Variants of a nanobody against the Ribonuclease P protein component

The residue to look for at this site is a tyrosine. It sits on a helix of the Ribonuclease P protein component from a Clostridiales bacterium, with a valine beside it and a glutamate and a lysine on a neighbouring helix. A binder here has to deal with grease and charge side by side.

Target sequence: MLKTTQTLRWNYEFSRVYKRGKFATGRYLSVHCFKRSPSLKHNQTRIPIDIVRVGFTNGHGRRTAVARNRAKRLLRAAFSVYEPSVKKGYDIVFLMKATVDLPTYQEVEKELGRHLSKLDLLIDGE
Starting nanobody sequence: QVQLQESGGGSVQAGGSLRLSCVASGSLLEFLKMDWYRQAPGKQRELVAGILGRYYAKYGDFVKGRFTISRDNAKNTVYLQMDSLKPEDTAVYYCAAADRKSPRSRLQYWGHGTQVTVSS

A model of the two together, with the target as the first chain:
């Protein structure tokens, strides 16, 4: 991961993204994003506005740890393709749906890119 | 330094097809974004098609399903398949790319263009 990318660590951070953020969804996965205010803190420490924070998770019902870990690896690998171009100042959660079998890497990368574009989370070239 | 070279342009009758190619001097894996733009005389350059990563493509509204962008990493080439061509598609077509490691995904590299002419 880039120096400007951090991981989300706490359940309340995921809940905030889900409750207060926007999302895009498709057949295999969803992306949720929350634009942080400059005043946002964790444990009295301000969260820098010049970073992006990300979380990788599964939908409810993916039964085995092996399958859950495979899903997270697919999301992380696909995210790495887009990471240099992702806008700063957001908390983003990537969720692999448990309602279908795990997709191929190609399917994950394509759908993740579509969601990031729809949510306007990618920096456009000038 | 990266170089992009377009080929496959030429003259075709309306309703015909052409396939444009763009070969990169470096590995395509270095680029997050590969785009085709076009410019007709007296008009501004406009997006025809773009591919993000390897699998997510998007198109300008005027394309209406007639064109397909694709990427062949083994041949280090991006293609634009153009079907059902119209006289309005007459333009110089340019390949452009953005470095994967650029923090802004800017189109940093441009080819010299290839002419497409569609006659009635």
């Amino acid at each position: 991961m880039l120096k400007t990318t951090q991981t989300l660590r706490w359940n309340y951070e995921f809940s905030r993204v889900y409750k207060r953020g926007k999302f895009a969804t498709g057949r295999y996965l969803s992306v949720h994003c929350f634009k942080r205010s400059p005043s946002l803190k964790h444990n009295q420490t301000r969260i820098p506005i010049d970073i992006v924070r990300v979380g990788f998770t599964n939908g409810h019902g993916r039964r085995t740890a092996v399958a859950r870990n495979r899903a997270k690896r697919l999301l992380r690998a696909a995210f790495s393709v887009y990471e240099p171009s992702v806008k700063k100042g957001y908390d983003i959660v990537f969720l692999m749906k448990a309602t279908v079998d795990l997709p191929t890497y190609q399917e994950v990368e394509k759908e993740l890119g579509r969601h990031l574009s729809k949510l306007d989370l990618l920096i456009d070239g000038e | 330094q990266v170089q992009l070279q377009e080929s496959g342009g030429g003259s075709v009758q309306a309703g015909g097809s052409l396939r444009l190619s763009c070969v990169a001097s470096g590995s395509l894996l270095e680029f997050l974004k590969m785009d085709w733009y076009r410019q007709a005389p007296g008009k501004q350059r406009e997006l025809v098609a773009g591919i993000l990563g390897r699998y997510y493509a998007k198109y300008g509204d005027f394309v209406k399903g007639r064109f397909t962008i694709s990427r062949d990493n083994a041949k280090n080439t991006v293609y634009l398949q153009m079907d059902s061509l119209k006289p309005e598609d007459t333009a110089v077509y340019y390949c452009a790319a953005a470095d994967r490691k650029s923090p802004r995904s800017r189109l940093q590299y441009w080819g010299h263009g290839t002419q497409v002419t569609v006659s009635s």

The tyrosine is Tyr82, its neighbour is Val81, and the charged pair is Glu109 and Lys110. Pro84 and Ser85 follow on the first helix, and a loop holding Ile123 and Glu126 borders the site. In the starting nanobody, CDR1 places Leu32 on Val81. CDR2 places Leu52 on Tyr82 and Tyr55 over Glu109 and Lys110. CDR3 reaches Ser85, Ile123 and Glu126. Structures and outcomes here are all computed, not measured: they are plausible predictions from a structural model that nobody has yet verified.

Each design below is compared with the baseline, meaning the best design so far.

1. The first design carries one replacement in CDR2, G53T. It is predicted to destabilize the complex strongly, and the baseline stays. Gly53 only skims the target's Val81, Tyr82 and Glu109. The model finds no reliable placement for the threonine version, so its new contacts cannot be read. A likely reason is size: glycine has no side chain, and even a small one may crowd this spot.

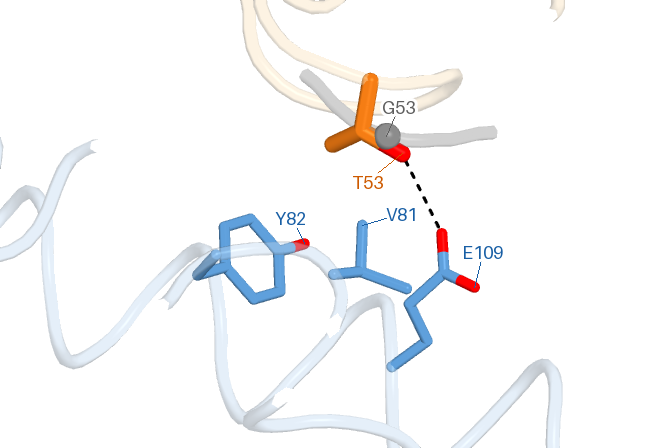
Close-up of G53T, with the old side chain in gray, the new one in orange, and the target's Val81, Tyr82 and Glu109 in blue. Dashes in these pictures mark polar contacts in a single prediction; the text follows the consensus of the predictions, so the two can differ.

2. Next comes a CDR3 trio, R100Y+K101S+S105G. This design ranks worse in the predictions, so the baseline is kept. Before the change, Arg100 lightly touches the target's Val81 and Pro84, Lys101 has no lasting contact, and Ser105 hydrogen-bonds to Ser85. Glycine has no side chain with which to keep that last bond, which may contribute. With three replacements together and no trustworthy pose, the blame cannot be divided.

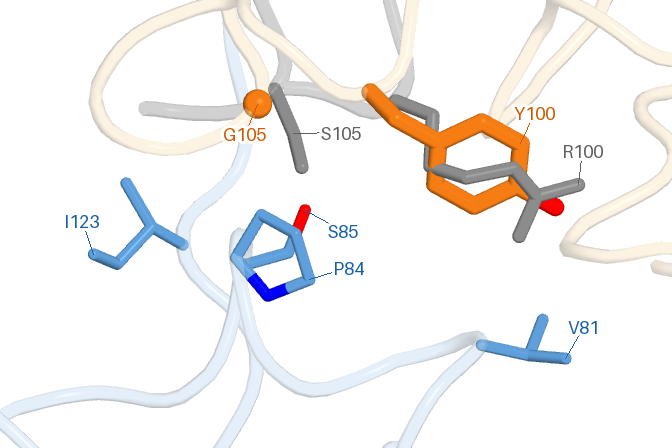
Close-up of S105G and R100Y, with the target's Val81, Pro84, Ser85 and Ile123.

3. This design combines G53K in CDR2 with S102N+S105D in CDR3. It is predicted to bind far worse, and the baseline is unchanged. Gly53 lies close to Val81, Tyr82 and Glu109, Ser102 grazes Pro84, and Ser105 holds its hydrogen bond to Ser85. The variant's pose is too uncertain to show what replaces these contacts. Lysine's long side chain may be too bulky where glycine sat, though the other two replacements could share the cost.

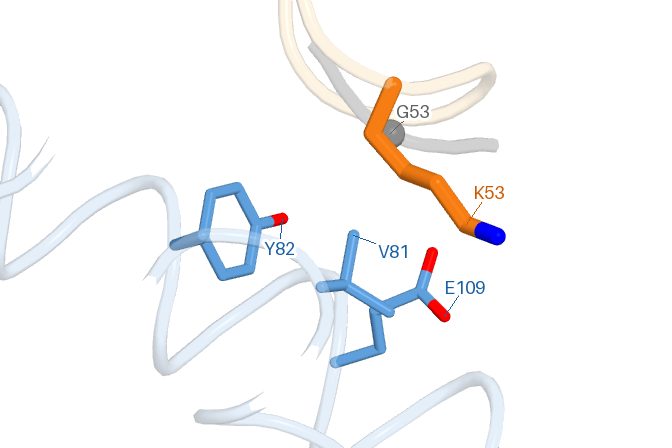
Close-up of G53K, with the target's Val81, Tyr82 and Glu109.

4. Here L32T in CDR1 joins R104Y+S105G in CDR3. The design is predicted to stabilize the complex, and it becomes the new baseline. Thr32 still rests on the target's Val81, and Tyr104 still covers Ile123. Gly105 trades the serine's bond to Ser85 for a backbone-to-backbone hydrogen bond with Pro84. Elsewhere, the binder's Arg106 loses its salt bridge to Glu126 while Arg45 gains one, Tyr37 packs against Glu126, and Lys33 bonds to the backbone of Gly125. An aromatic ring plausibly suits greasy Ile123 better than a charged arginine, but the gain belongs to the trio.

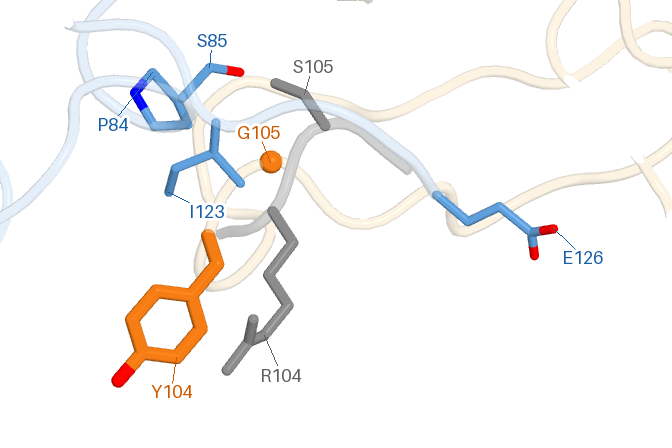
Close-up of R104Y and S105G, with the target's Pro84, Ser85, Ile123 and Glu126.

5. The replacements are R54V+Y55N in CDR2 and L107I in CDR3. Together they are predicted to diminish binding severely, and the baseline holds. Tyr55 had been lying across the target's Tyr105, Gln106, Glu109 and Lys110, the backbone of Arg54 was bonded to Glu109, and Leu107 was packed on Glu126. No dependable pose exists for the variant. Asparagine is smaller than tyrosine and has no ring, so it probably cannot cover the same surface; how much the other two matter is unknown.

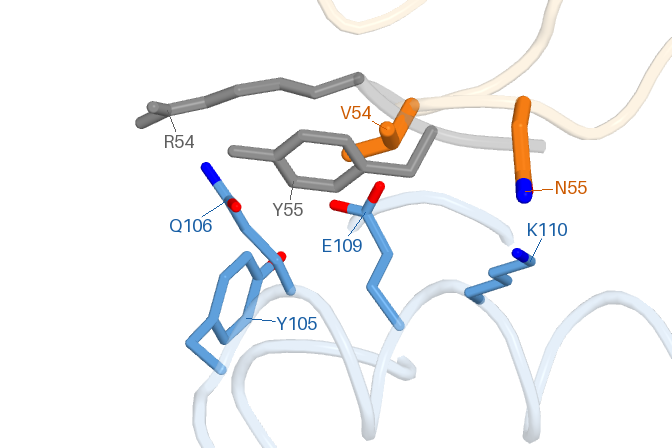
Close-up of Y55N and R54V, with the target's Tyr105, Gln106, Glu109 and Lys110.

6. This design carries T32L in CDR1, G53Y in CDR2 and L107Y in CDR3. It ranks far worse by prediction, and the baseline remains. Thr32 had packed on Val81, Gly53 had brushed Val81 and Glu109, and Leu107 had sat on Glu126. The model cannot settle the new arrangement. Tyrosine in place of glycine adds the most bulk of the three, which makes crowding at position 53 a reasonable suspicion, not a finding.

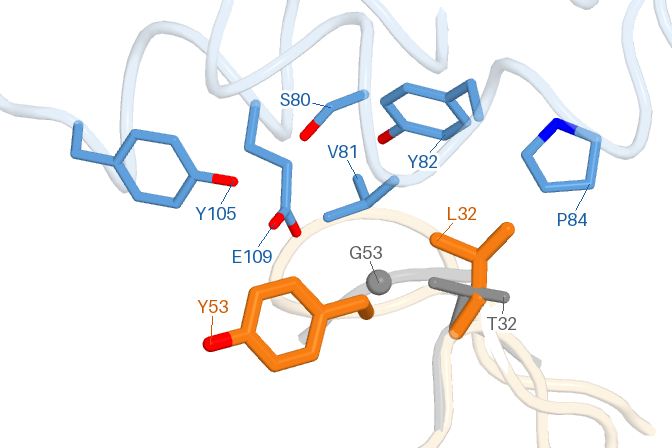
Close-up of T32L and G53Y, laid onto the earlier design's pose, with the target's Ser80, Val81, Tyr82, Pro84, Tyr105 and Glu109.

7. Three loops change at once in T32V+R54E+Y104L. The design is predicted to bind worse, so the baseline carries on. Val32 now only grazes Val81 and Pro84, where Thr32 had packed on Val81. Leu104 still covers Ile123, and the backbone at position 54 keeps its hydrogen bond to Glu109. The binder's Tyr37 loses Glu126. One possible cost is Glu54 itself, which brings a negative charge near the target's negative Glu109.

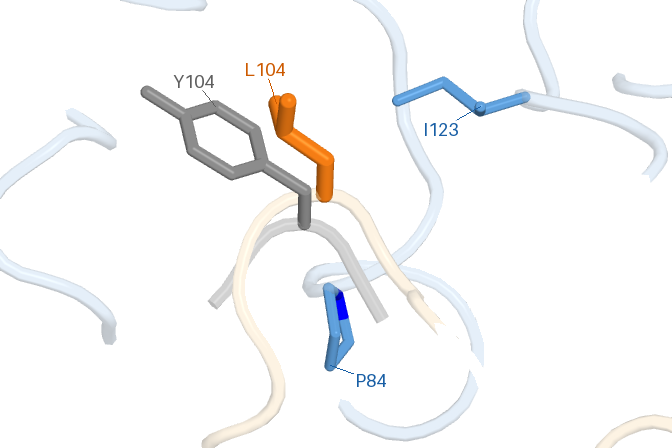
Close-up of Y104L, with the target's Pro84 and Ile123.

8. A single CDR2 replacement, L52I, is tested next. It is predicted to boost binding, and this design becomes the baseline. Leu52 packed on Tyr82 alone, whereas Ile52 packs on both Val81 and Tyr82. Tyr56 also gains Leu122. There are losses as well: Tyr37 and Arg45 let go of Glu126, and Tyr55 leaves Tyr105. The broader greasy contact made by isoleucine's branched side chain may outweigh them.

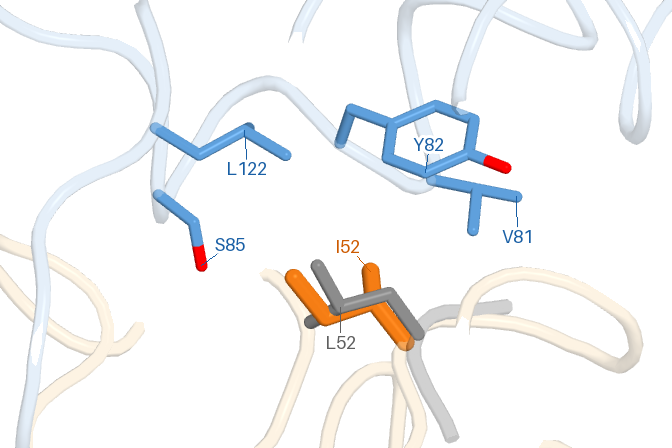
Close-up of L52I, with the target's Val81, Tyr82, Ser85 and Leu122.

9. In CDR3, the design takes R100Y+Y104R+L107M. It is predicted to destabilize the complex, and the baseline stays in place. Arg100 had hydrogen-bonded to Ser80, through both its side chain and its backbone; Tyr100 merely touches Leu2, Ser80 and Pro84. Arg104 gives up the tyrosine's packing on Lys88 and Ile123, and Met107 finds no stable partner. Placing an arginine near the target's Lys88 sets like charges close together, which may hurt, though the three replacements are not separated.

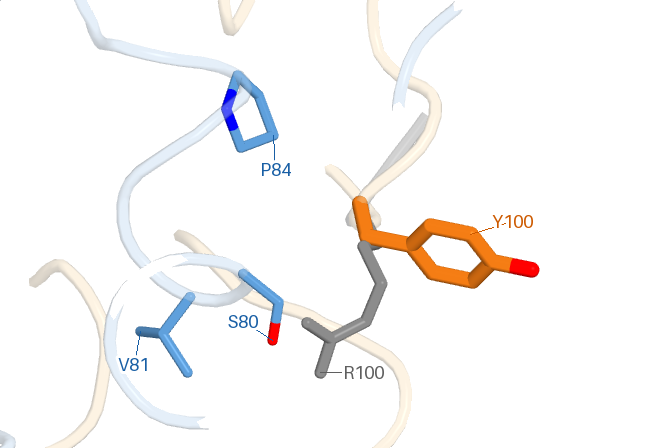
Close-up of R100Y, with the target's Ser80, Val81 and Pro84.

10. T32D in CDR1, R54Y in CDR2 and L107M in CDR3 make up this design. It is predicted to bind much worse, leaving the baseline as it was. Asp32 hardly reaches Val81, and Met107 only skims Glu126. The backbone bond from position 54 to Glu109 survives, and Tyr56 gains Gly113, but Arg100 drops its bond to the backbone of Ser80. A charged aspartate is a poor match for greasy Val81, which could explain part of the loss.

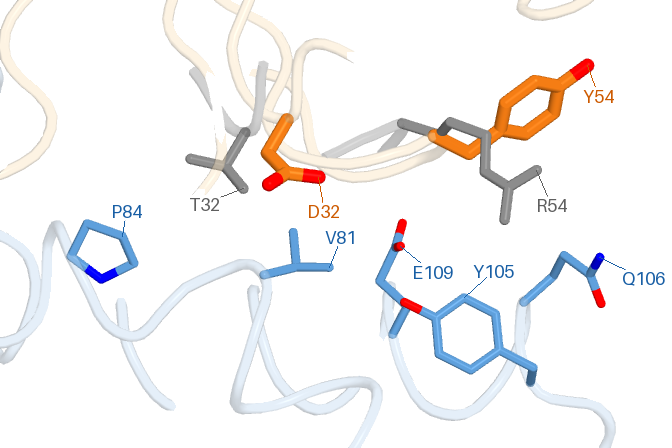
Close-up of R54Y and T32D, with the target's Val81, Pro84, Tyr105, Gln106 and Glu109.

11. Another CDR3 trio follows: Y104L+R106N+L107P. Its predicted binding is essentially unchanged, so the baseline is not replaced. Leu104 keeps Ile123 but gives up Lys88, while Asn106 and Pro107 make no lasting contact. Arg100 loses its bonds to Ser80, and Tyr37 loses one to the backbone of Glu126; Lys58 gains Asp124. On contacts alone a drop would seem natural, and they do not explain why none is predicted.

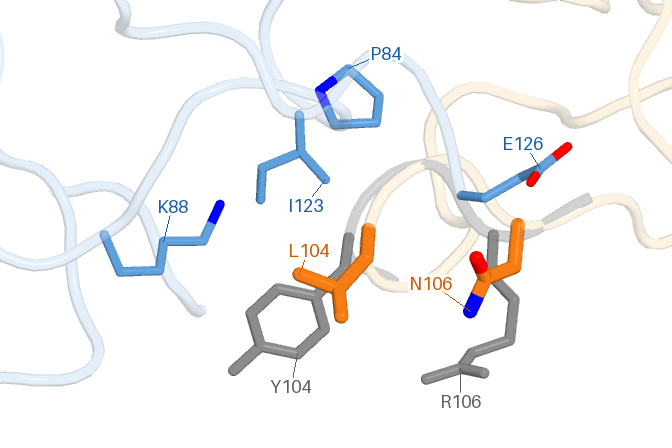
Close-up of Y104L and R106N, with the target's Pro84, Lys88, Ile123 and Glu126.

12. One CDR2 replacement, R54Q, stands alone here. The design ranks better in the predictions and becomes the baseline. The noted contact is the same before and after: the backbone at position 54 hydrogen-bonds to the target's Glu109. Glutamine is polar but uncharged, so the arginine's positive charge is evidently not required. The contacts do not show where the improvement comes from.

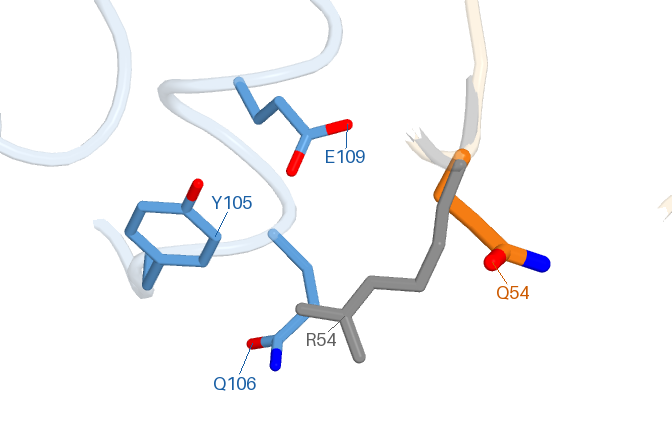
Close-up of R54Q, with the target's Tyr105, Gln106 and Glu109.

13. G53Y now appears by itself. It is predicted to diminish binding heavily, and the baseline stands. Gly53 had made only light contact with Val81 and Glu109, and the model offers no credible pose for the tyrosine. With no other replacement to share the blame, the loss belongs to this position. As with threonine there, the likeliest reason is a side chain where there is little room for one.

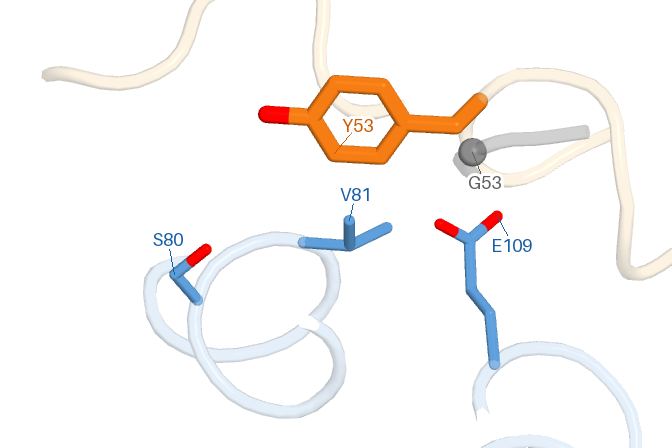
Close-up of G53Y, with the target's Ser80, Val81 and Glu109.

14. This design joins Y55D in CDR2 to Y104F+G105D in CDR3. It is predicted to destabilize the complex badly, and the baseline is retained. Tyr55 had packed on Gln106, Glu109 and Lys110, Tyr104 on Lys88, and Gly105 had shared a backbone-to-backbone bond with Pro84. The variant's own contacts cannot be read with confidence. Asp55 would exchange a broad ring for a negative charge near Glu109, a probable penalty, but the trio is not taken apart.

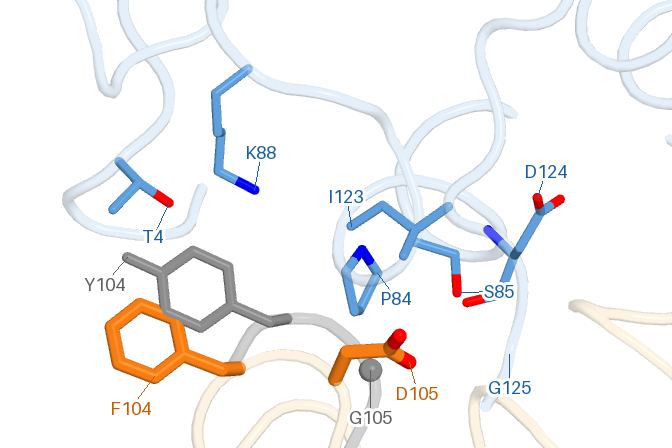
Close-up of Y104F and G105D, laid onto the earlier design's pose, with the target's Thr4, Pro84, Ser85, Lys88, Ile123, Asp124 and Gly125.

15. The CDR2 replacement I52P is made alone. The design is predicted to bind far worse, and the baseline is kept. Pro52 still packs on Tyr82 but loses Val81, and Tyr56 loses Leu122. New contacts do form: Tyr55 reaches Tyr105 and makes a backbone bond to Glu109, and Tyr56 meets Arg114. They evidently do not compensate. Proline's rigid ring restricts the backbone, which may strain the loop.

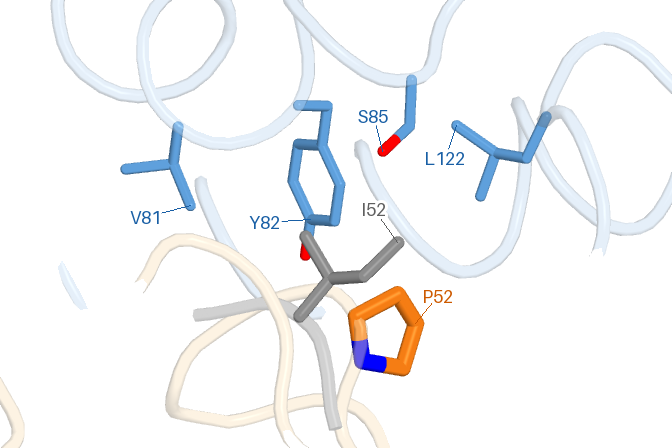
Close-up of I52P, with the target's Val81, Tyr82, Ser85 and Leu122.

The best design overall is therefore the one from paragraph 12. It differs from the start by L32T, L52I, R54Q, R104Y and S105G, and is predicted to bind far better than the start, with moderate confidence in its modelled interface.

Final nanobody sequence: QVQLQESGGGSVQAGGSLRLSCVASGSLLEFTKMDWYRQAPGKQRELVAGIIGQYYAKYGDFVKGRFTISRDNAKNTVYLQMDSLKPEDTAVYYCAAADRKSPYGRLQYWGHGTQVTVSS

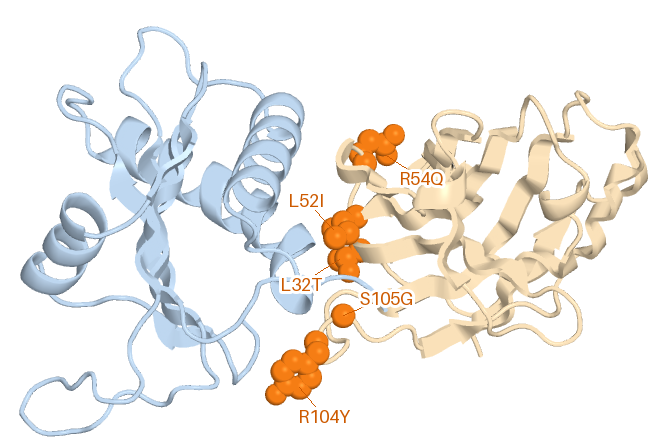
The whole final complex, with the target in pale blue, the binder in pale orange, and the side chains that differ from the start as orange spheres.

What does this target want from a binder? The predictions favor a CDR2 that lies close and fits tightly. Position 52 needs a greasy, branched side chain: isoleucine covers Val81 and Tyr82, leucine ranks lower, and proline is to be avoided. Position 53 should stay glycine, since threonine and tyrosine each fail alone. At position 54, glutamine outranks arginine, while the bond to Glu109 comes from the backbone and persists with several side chains. Position 55 favors a broad aromatic ring over Gln106, Glu109 and Lys110; asparagine and aspartate appear only in groups that lose badly.

The evidence elsewhere is softer. Thr32 against Val81, Tyr104 near Lys88 and Ile123, and Gly105 beside Pro84 arrived together in a design that gained, so their separate worth is unknown. Leucine at 104 may be tolerable, as one group containing it held level. Arg100, bonded to Ser80, looks worth keeping, because both groups that replaced it with tyrosine ranked worse. The safest course is to keep bulk away from position 53, and to be wary of acidic side chains near Glu109.